QueE, or 7-carboxy-7-deazaguanine synthase, is a bacterial enzyme that helps make the modified tRNA nucleoside queuosine. The site considered here is a mostly helical surface where hydrophobic side chains lie among charged ones.

The target sequence, which may be just one domain of the enzyme: MPIEQVDKRVSIVMDIKTPASKESDKNRFENIAFLKPSDQVKFVICDEKDYLWSKAKLDQYDLCTKVDEILFSPSFEEIEPAQLAEWILRDKLKIRMQMQLHKQIWGSVAGK

The starting binder, a 112-residue nanobody: EVQLVESGGGLVQAGGSLRLSCVASGIGSNLDYMAWYRQPPGNERDWVATIFKERTYYADSVKGRFTVSRDNAKNTLYLQMNSLEPEDTATYYCWDFQRDIWGQGTLVTVSS

Predicted starting complex, target first:
Amino acid sequence: MPIEQVDKRVSIVMDIKTPASKESDKNRFENIAFLKPSDQVKFVICDEKDYLWSKAKLDQYDLCTKVDEILFSPSFEEIEPAQLAEWILRDKLKIRMQMQLHKQIWGSVAGK
Amino acid sequence: EVQLVESGGGLVQAGGSLRLSCVASGIGSNLDYMAWYRQPPGNERDWVATIFKERTYYADSVKGRFTVSRDNAKNTLYLQMNSLEPEDTATYYCWDFQRDIWGQGTLVTVSS
């Protein structure tokens, strides 16, 4: 469903696919125009290249002014959470870091 | 479509200097989101320096010796490398991290 058709009272989470996902070409960046402050934008960061790419997207689309909450989540076993936190602090990004435990039981069931 | 071409590599004695160039061409090219990486022989690519708009960042191993700069009129990114050491021997790559586009690299060899 296109975001512009979702009831405006509903908060959504927009996942932006990073290069390491190999799905970055499937992002629908035109949906950014329909984000509300109550919505969230989330990036899963697998390596330094993902971090730099994602930081460029924050700036390119001015995301910090469009939504109240932007999340960088370190990919389990691909990047140390401490490393991602260090980059965020160095760059003074106005975003939240989301810690997620890897759920082996649920990994293959998680939808595409 | 954006293309990047590095040049300026070569053989230099320890303590010497080189300036690398990365020419960006194509519709939509710009130099706001650029990085230098290097790949020592037999090793993985290591981050060297980043331009993020008007800010610059350097790896600790090159800080104080290397300077990244750009000339927007020539659409060219530069890496000035001073006080070169044999450990700086590598193929140097420029990377447009907004578009995820790499150059083909230029070899730098520093002899003792």

All structures and outcomes below were predicted computationally, and none has been tested in the lab. Residues are numbered sequentially along each chain, not by an antibody scheme.

In the starting model, all three of the nanobody's binding loops (CDR1, CDR2 and CDR3) and a few framework residues met the target between E48 and Q60. In each round, a script made changes to the parent sequence, meaning the best design so far, and the variant was compared with that parent.

Round 1 combined Y33E, Y57L and D100E. The binder's Y33, in CDR1, lay against target A56 and D59 and hydrogen-bonded to D59, while Y57 in CDR2 and D100 in CDR3 only grazed the target. The variant was predicted to bind worse and was dropped. It had no reliable placement on the target, but a glutamate beside the acidic D59 may have been repelled.

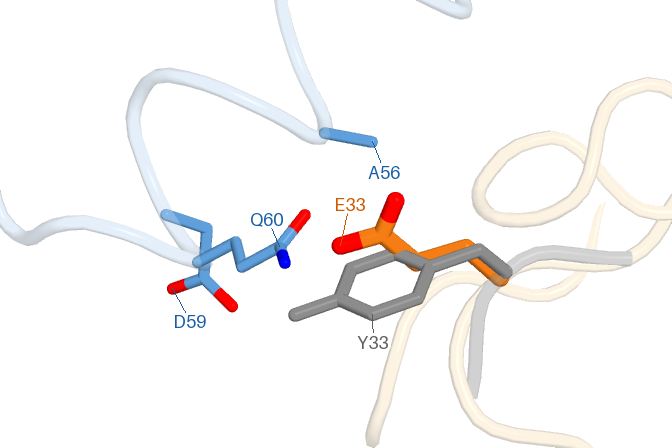
Y33E laid onto the parent's pose near target A56, D59 and Q60, with the old side chain gray, the new one orange and target residues blue. Each close-up shows one of several predicted models, with close polar atoms joined by dashes; the discussion ignores those that don't recur across predictions.

Round 2 made two CDR2 changes, F52Y and R55S. F52 rested on target K55, A56 and D59, and R55 had no lasting contact. This design was predicted to bind better and became the parent sequence. Y52 stayed against K55 and hydrogen-bonded to D59, while S55 made no steady contact. Elsewhere, binder Y57 engaged target R90 and D91, and binder Q98 traded its hydrogen bond to Q60 for packing on A56. Tyrosine's hydroxyl suits a carboxylate and may explain the gain, though neither change was tried alone.

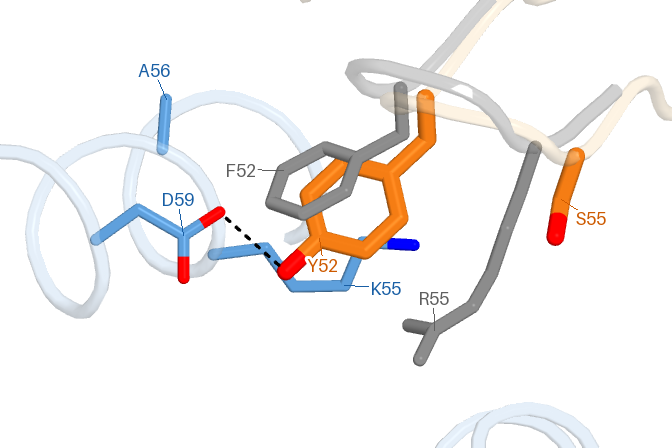
F52Y and R55S, with target K55, A56 and D59.

Round 3 paired Y57V with F97S. Y57 had its new contacts with target R90 and D91, and F97, in CDR3, covered target L52 and A56. Predicted binding was far worse, and no convincing complex emerged. Shrinking both aromatic residues probably removed useful packing.

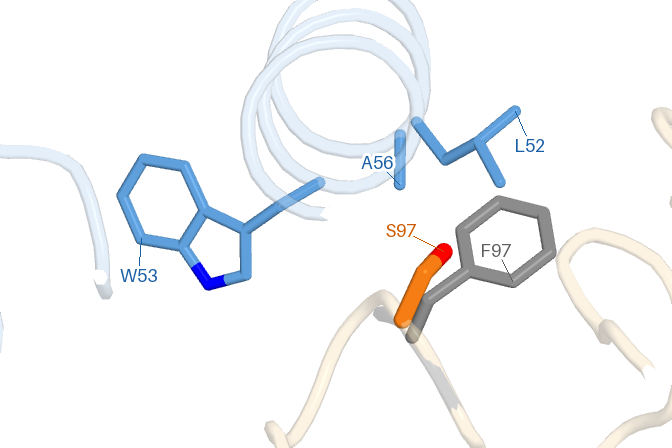
F97S, with target L52, W53 and A56.

In round 4 the changes were Y52K, K53R and F97L. Y52 hydrogen-bonded to target D59, its CDR2 neighbor K53 formed a salt bridge with the same residue, and F97 lay on target L52 and A56. The result was predicted to bind far worse. Its position was uncertain, though a lysine at 52 may have sat poorly beside the target's positive K55.

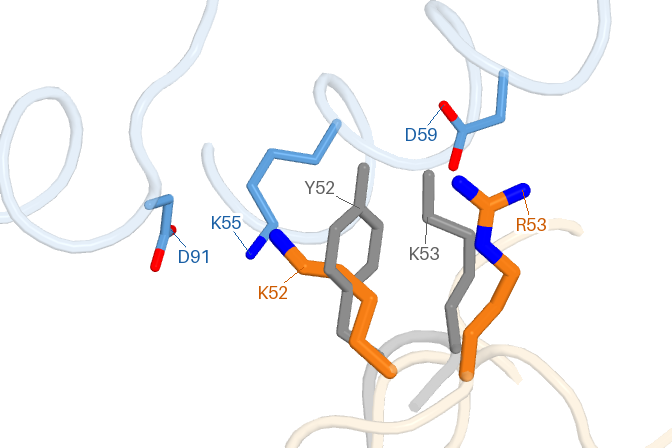
Y52K and K53R laid onto the parent's pose, with target K55, D59 and D91.

Round 5 tried Y52W, F97Y and Q98L. Y52 touched target K55 and D59, F97 touched L52 and A56, and Q98 leaned on A56 with a backbone hydrogen bond to target K57. This variant was also predicted to bind far worse, and it could not be placed with confidence. The bulkier side chains at 52 and 97 may have crowded the helix.

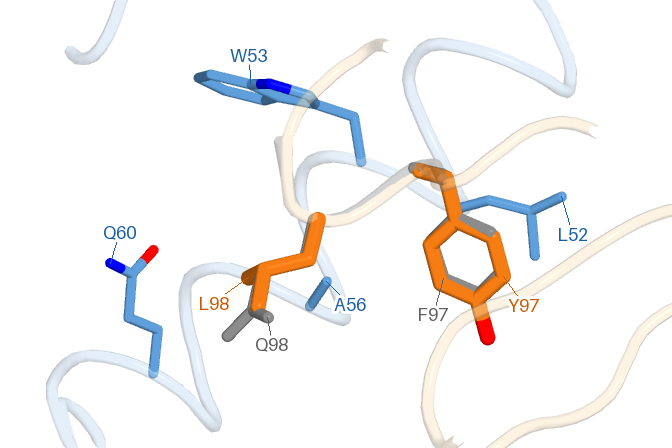
Q98L and F97Y, with target L52, W53, A56 and Q60.

Y33Q, K53R and D100E came in round 6. Binder Y33 and K53 both held target D59, while D100 brushed target P19 and W53. Binding was predicted to be far worse, with no dependable pose. Two of the changes preserved charge, which makes the lost Y33 ring a reasonable but unproven suspect.

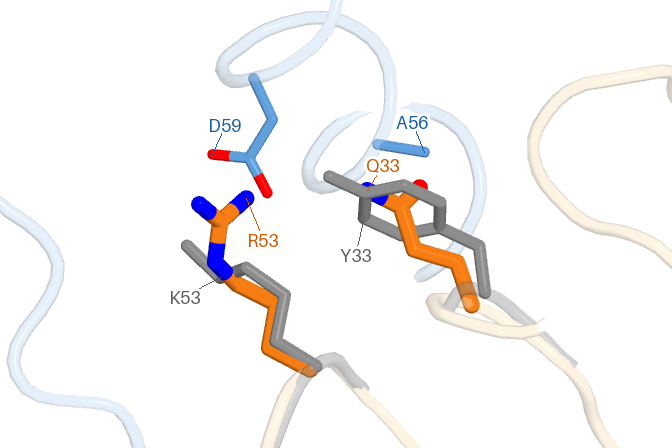
Y33Q and K53R laid onto the parent's pose, with target A56 and D59.

Round 7 replaced three tyrosines through Y33F, Y52E and Y57K. The first two hydrogen-bonded to target D59 and the third to target D91. The design was predicted to bind worse. Its contacts could not be trusted, but removing the hydroxyls around D59 while adding a negative charge nearby was plausibly costly.

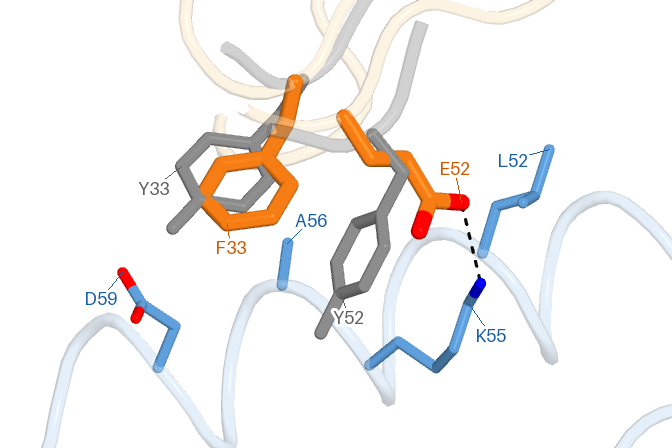
Y33F and Y52E, with target L52, K55, A56 and D59.

Round 8 spanned all three loops with N30S, Y52V and Q98E. N30 had no steady partner, Y52 met target K55 and D59, and Q98 met target A56 and K57. The prediction was for far worse binding, without a clear docking position. Valine could not supply the tyrosine's hydrogen bond, and glutamate may have been unwelcome near D59.

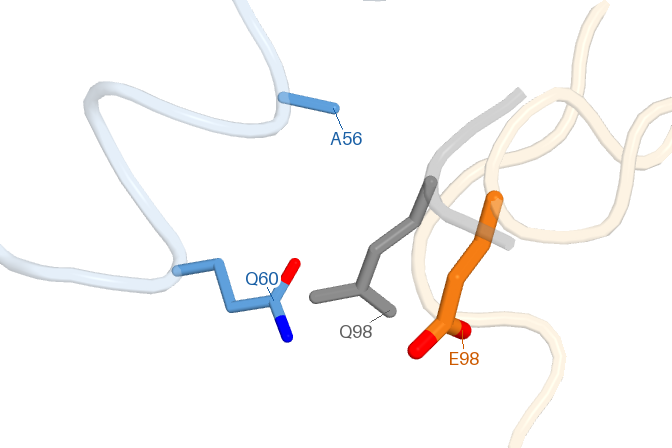
Q98E, with target A56 and Q60.

Round 9 altered CDR3 with W95D, F97L and Q98H. W95 lay against target K49 and L52, F97 against L52 and A56, and Q98 against A56. The variant was predicted to bind far better and took over as the parent sequence.

The nanobody shifted on the target. L97 now touched target W53 and A56 and made a backbone hydrogen bond to K57. H98 nestled against A56 and Q60, hydrogen-bonded to the A56 backbone, and made backbone hydrogen bonds with K57 and Q60. D95 had no steady contact. In the framework, E44 gained a salt bridge to target K22 and W47 reached target K49 and L52, while W102 left K49. Binder Y57 moved from target R90 and D91 to L52. Removing the bulky W95 may have allowed this new fit, but the three changes cannot be separated.

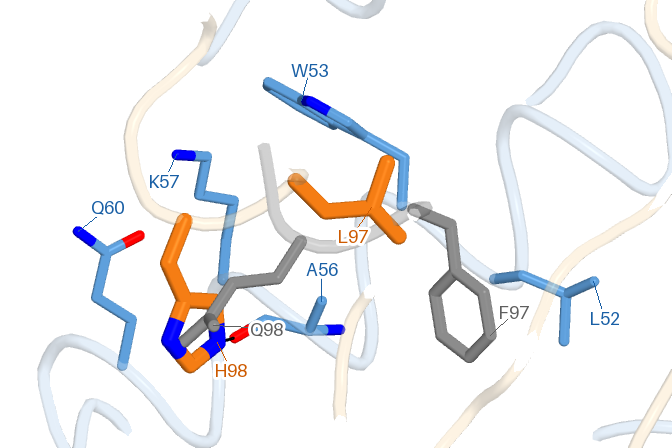
Q98H and F97L, with target L52, W53, A56, K57 and Q60.

Round 10 tested T50V and L97F. T50, in CDR2, touched target L52, and L97 sat on target W53 and A56. The pair was predicted to bind far worse. Both new residues kept the old contacts, but binder H98 lost its packing and hydrogen bond with A56. The larger ring next door may have displaced the histidine.

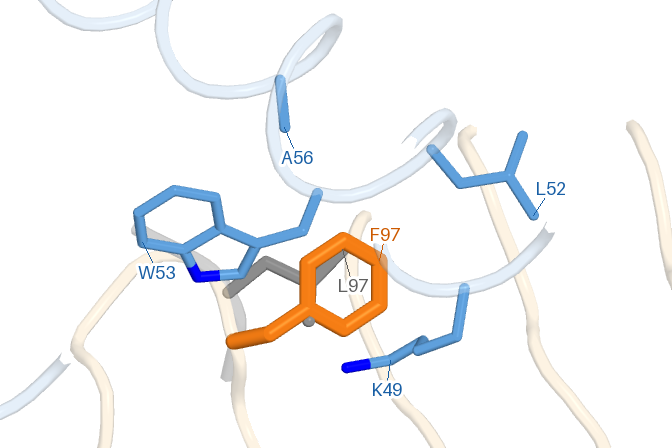
L97F, with target K49, L52, W53 and A56.

Round 11 brought Y57P and L97T, at positions covering target L52 and target W53 and A56, respectively. Predicted binding was again far worse, and the pose was unresolved. Proline may have distorted CDR2, and threonine offered less hydrophobic surface than leucine.

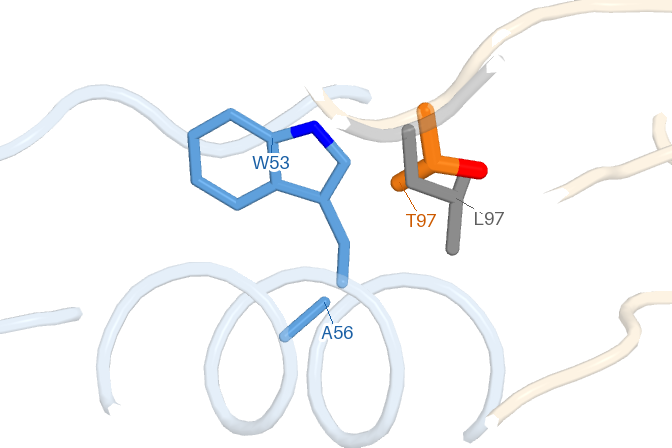
L97T, with target W53 and A56.

Round 12 combined T50V, L97F and H98W. In the parent, T50 touched target L52, L97 touched W53 and A56, and H98 lay against A56 and Q60. This combination was predicted to bind better, and all three changes were carried forward.

W98 spread across target A56, D59 and Q60 and kept the backbone hydrogen bonds, while V50 and F97 each added contact with target K49. That lysine also had a hydrogen bond with binder Y37 and a salt bridge with D95. Binder Y52 gained target L52 as W47 lost it, Y33 let go of D59, and binder D46 came close to the like-charged target D47. Only H98W separated this design from round 10, so tryptophan made the difference in that background, probably by covering more of the helix.

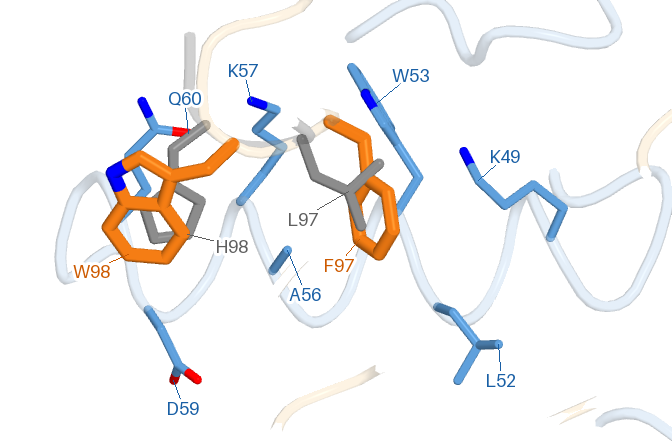
H98W and L97F, with target K49, L52, W53, A56, K57, D59 and Q60.

Round 13 introduced Y58N, W98R and D100E. Y58, in CDR2, skimmed target E48, W98 covered A56, D59 and Q60, and D100 had a hydrogen bond to target W53 and a salt bridge to K57. The variant was predicted to bind far worse. N58 and E100 preserved their predecessors' contacts, but R98 packed only on Q60, and binder K53 lost its salt bridge to D59. The missing tryptophan ring seemed the likeliest cause.

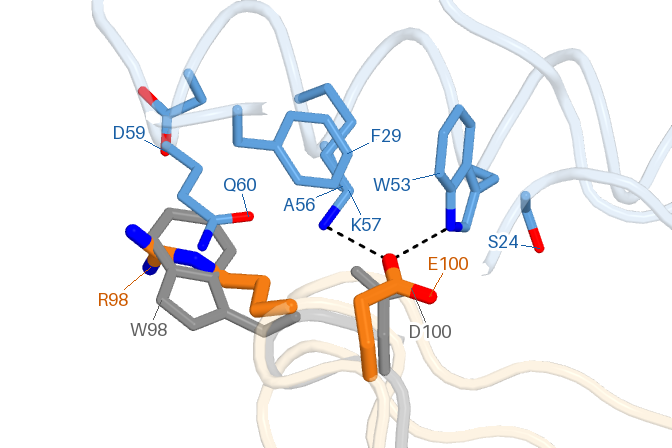
W98R and D100E, with target S24, F29, W53, A56, K57, D59 and Q60.

Round 14 made D95T and F97S. D95 paired with the charge of target K49, and F97 lay across K49, W53 and A56. Binding was predicted to be worse. T95 had no steady contact, S97 kept only the backbone hydrogen bond to target K57, and W98 slipped off A56. New contacts, including a salt bridge from binder D46 to K49 and a hydrogen bond from Y33 to D59, apparently did not make up for the losses.

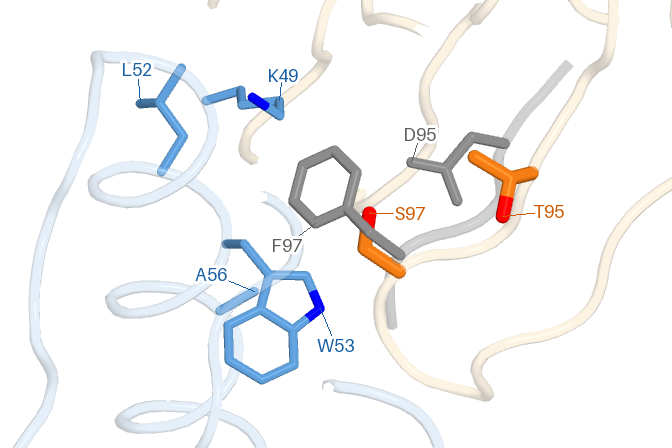
F97S and D95T, with target K49, L52, W53 and A56.

Y52V, F97Y and W98L followed in round 15. All three original rings converged on target A56, with Y52 also touching target L52 and K55. The design was predicted to bind far worse and found no credible pose. Trimming two rings and adding a hydroxyl to the third probably disrupted the cluster around that alanine.

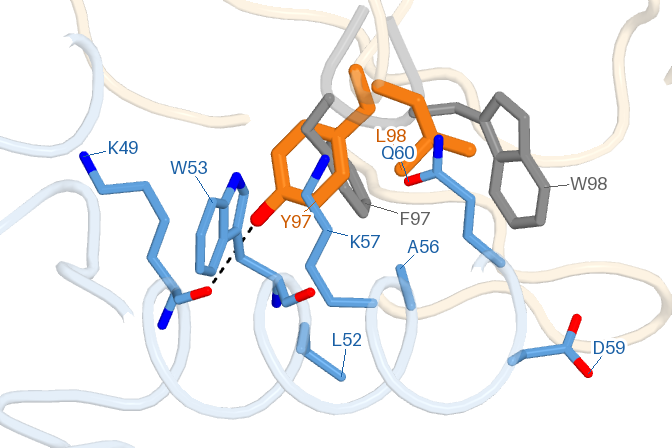
F97Y and W98L, with target K49, L52, W53, A56, K57, D59 and Q60.

Round 16 tried Y52F, Y58I and W98Q. Y52 rested on target L52, K55 and A56, Y58 was at the edge of E48, and W98 spanned A56, D59 and Q60. Far worse binding was predicted. F52 retained the tyrosine's contacts and I58 had no steady ones, while Q98 kept the backbone hydrogen bonds but no longer covered A56 or D59. As in round 13, this suggested that the tryptophan's packing mattered.

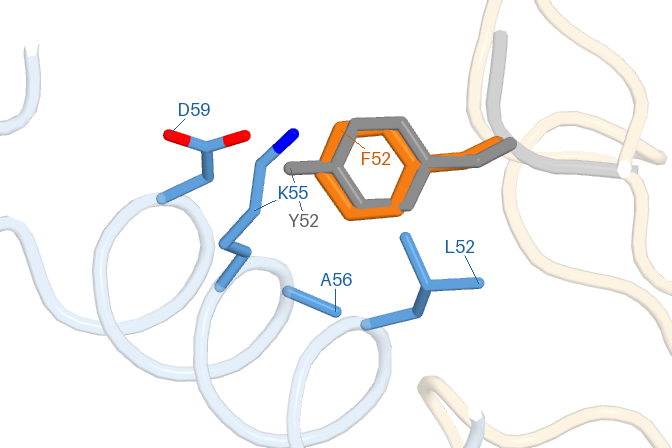
Y52F, with target L52, K55, A56 and D59.

Round 17 consisted of A35D, Y57I and W98D. A35, in CDR1, touched target K49, Y57 touched target L52, and W98 lay over A56, D59 and Q60. This variant was predicted to bind far worse. The modelled complex was too uncertain to read, but aspartate at 98 would both remove the ring and put a negative charge near D59.

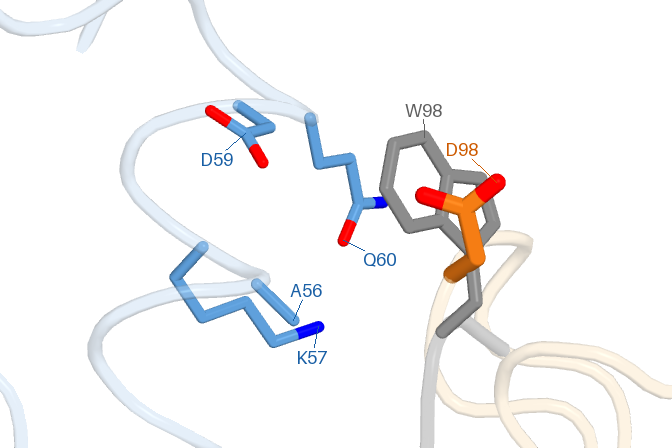
W98D, with target A56, K57, D59 and Q60.

Round 18 used A35E, F97I and W98L. A35 and F97 both touched target K49, F97 also met W53 and A56, and W98 reached from A56 to Q60. The outcome was far worse predicted binding. E35 formed a salt bridge with K49 and binder Y33 regained D59, but Y37 lost its hold on K49. I97 packed only on W53, and L98 fell short of D59. The added charge pair apparently could not offset the reduced aromatic packing.

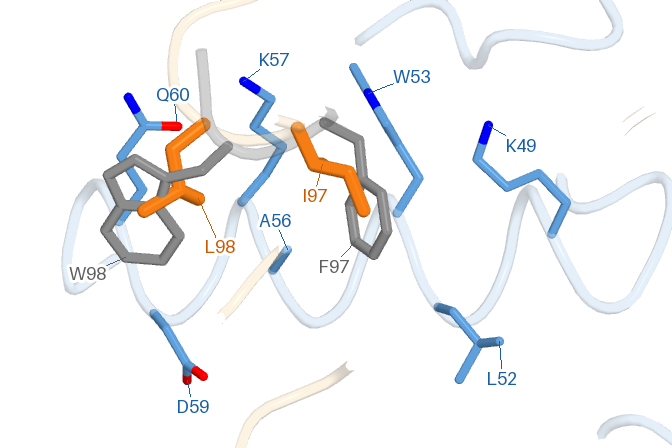
W98L and F97I, with target K49, L52, W53, A56, K57, D59 and Q60.

Round 19 joined Y33F with F97I. Y33 touched target A56, and F97 covered K49, W53 and A56. The variant was predicted to bind far worse, with no trustworthy placement. Since Y33 no longer hydrogen-bonded to the target in the parent, exchanging the flat ring at 97 for a branched side chain was perhaps the larger problem.

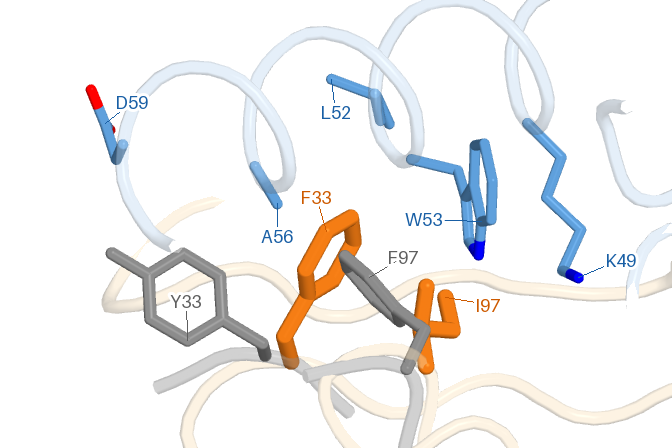
F97I and Y33F, with target K49, L52, W53, A56 and D59.

The best design overall came from round 12. It was predicted to bind far better than the starting nanobody, and its interface was modelled with confidence. It carried T50V, F52Y, R55S, W95D and Q98W, with position 97 back at its original phenylalanine.

Its sequence: EVQLVESGGGLVQAGGSLRLSCVASGIGSNLDYMAWYRQPPGNERDWVAVIYKESTYYADSVKGRFTVSRDNAKNTLYLQMNSLEPEDTATYYCDDFWRDIWGQGTLVTVSS

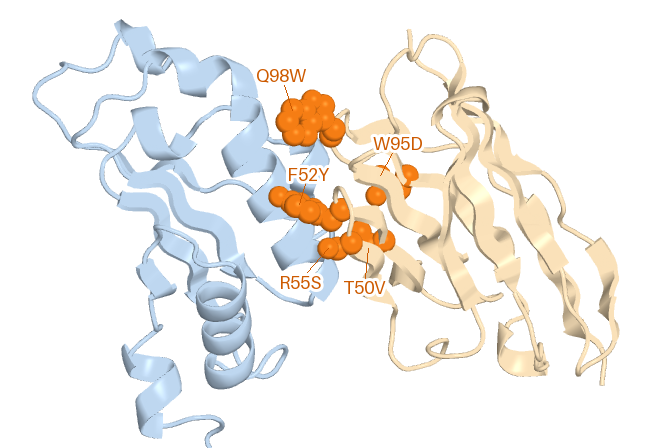
The whole final complex, with the target pale blue, the binder pale orange and side chains that differ from the start as orange spheres.

For this target, the predictions favored aromatic side chains gathered around A56, whose small size leaves room for rings to approach the helix. Binder Y33, Y52, F97 and W98 all touched it. Tryptophan at 98 had the clearest support, and phenylalanine at 97 worked well beside it, although the design with histidine at 98 fared better with L97 and T50. Backbone hydrogen bonds from 97 and 98 to target K57 and Q60 held CDR3 in place, but they persisted in poorer variants and so seemed insufficient alone.

Around that core, the predictions favored hydrophobic cover for target L52 from binder V50, Y52 and Y57, along with framework Y37 and W47 against target K49. Complementary charges completed the interface: binder D95 with target K49, binder D100 with target K57, and binder K53 with target D59. The predictions argued against small polar residues at 97, giving up the tryptophan at 98, placing acids near target D59, and trading aromatic packing for an extra salt bridge. Because the changes always came in groups, those warnings apply more firmly to the combinations tried than to any single substitution.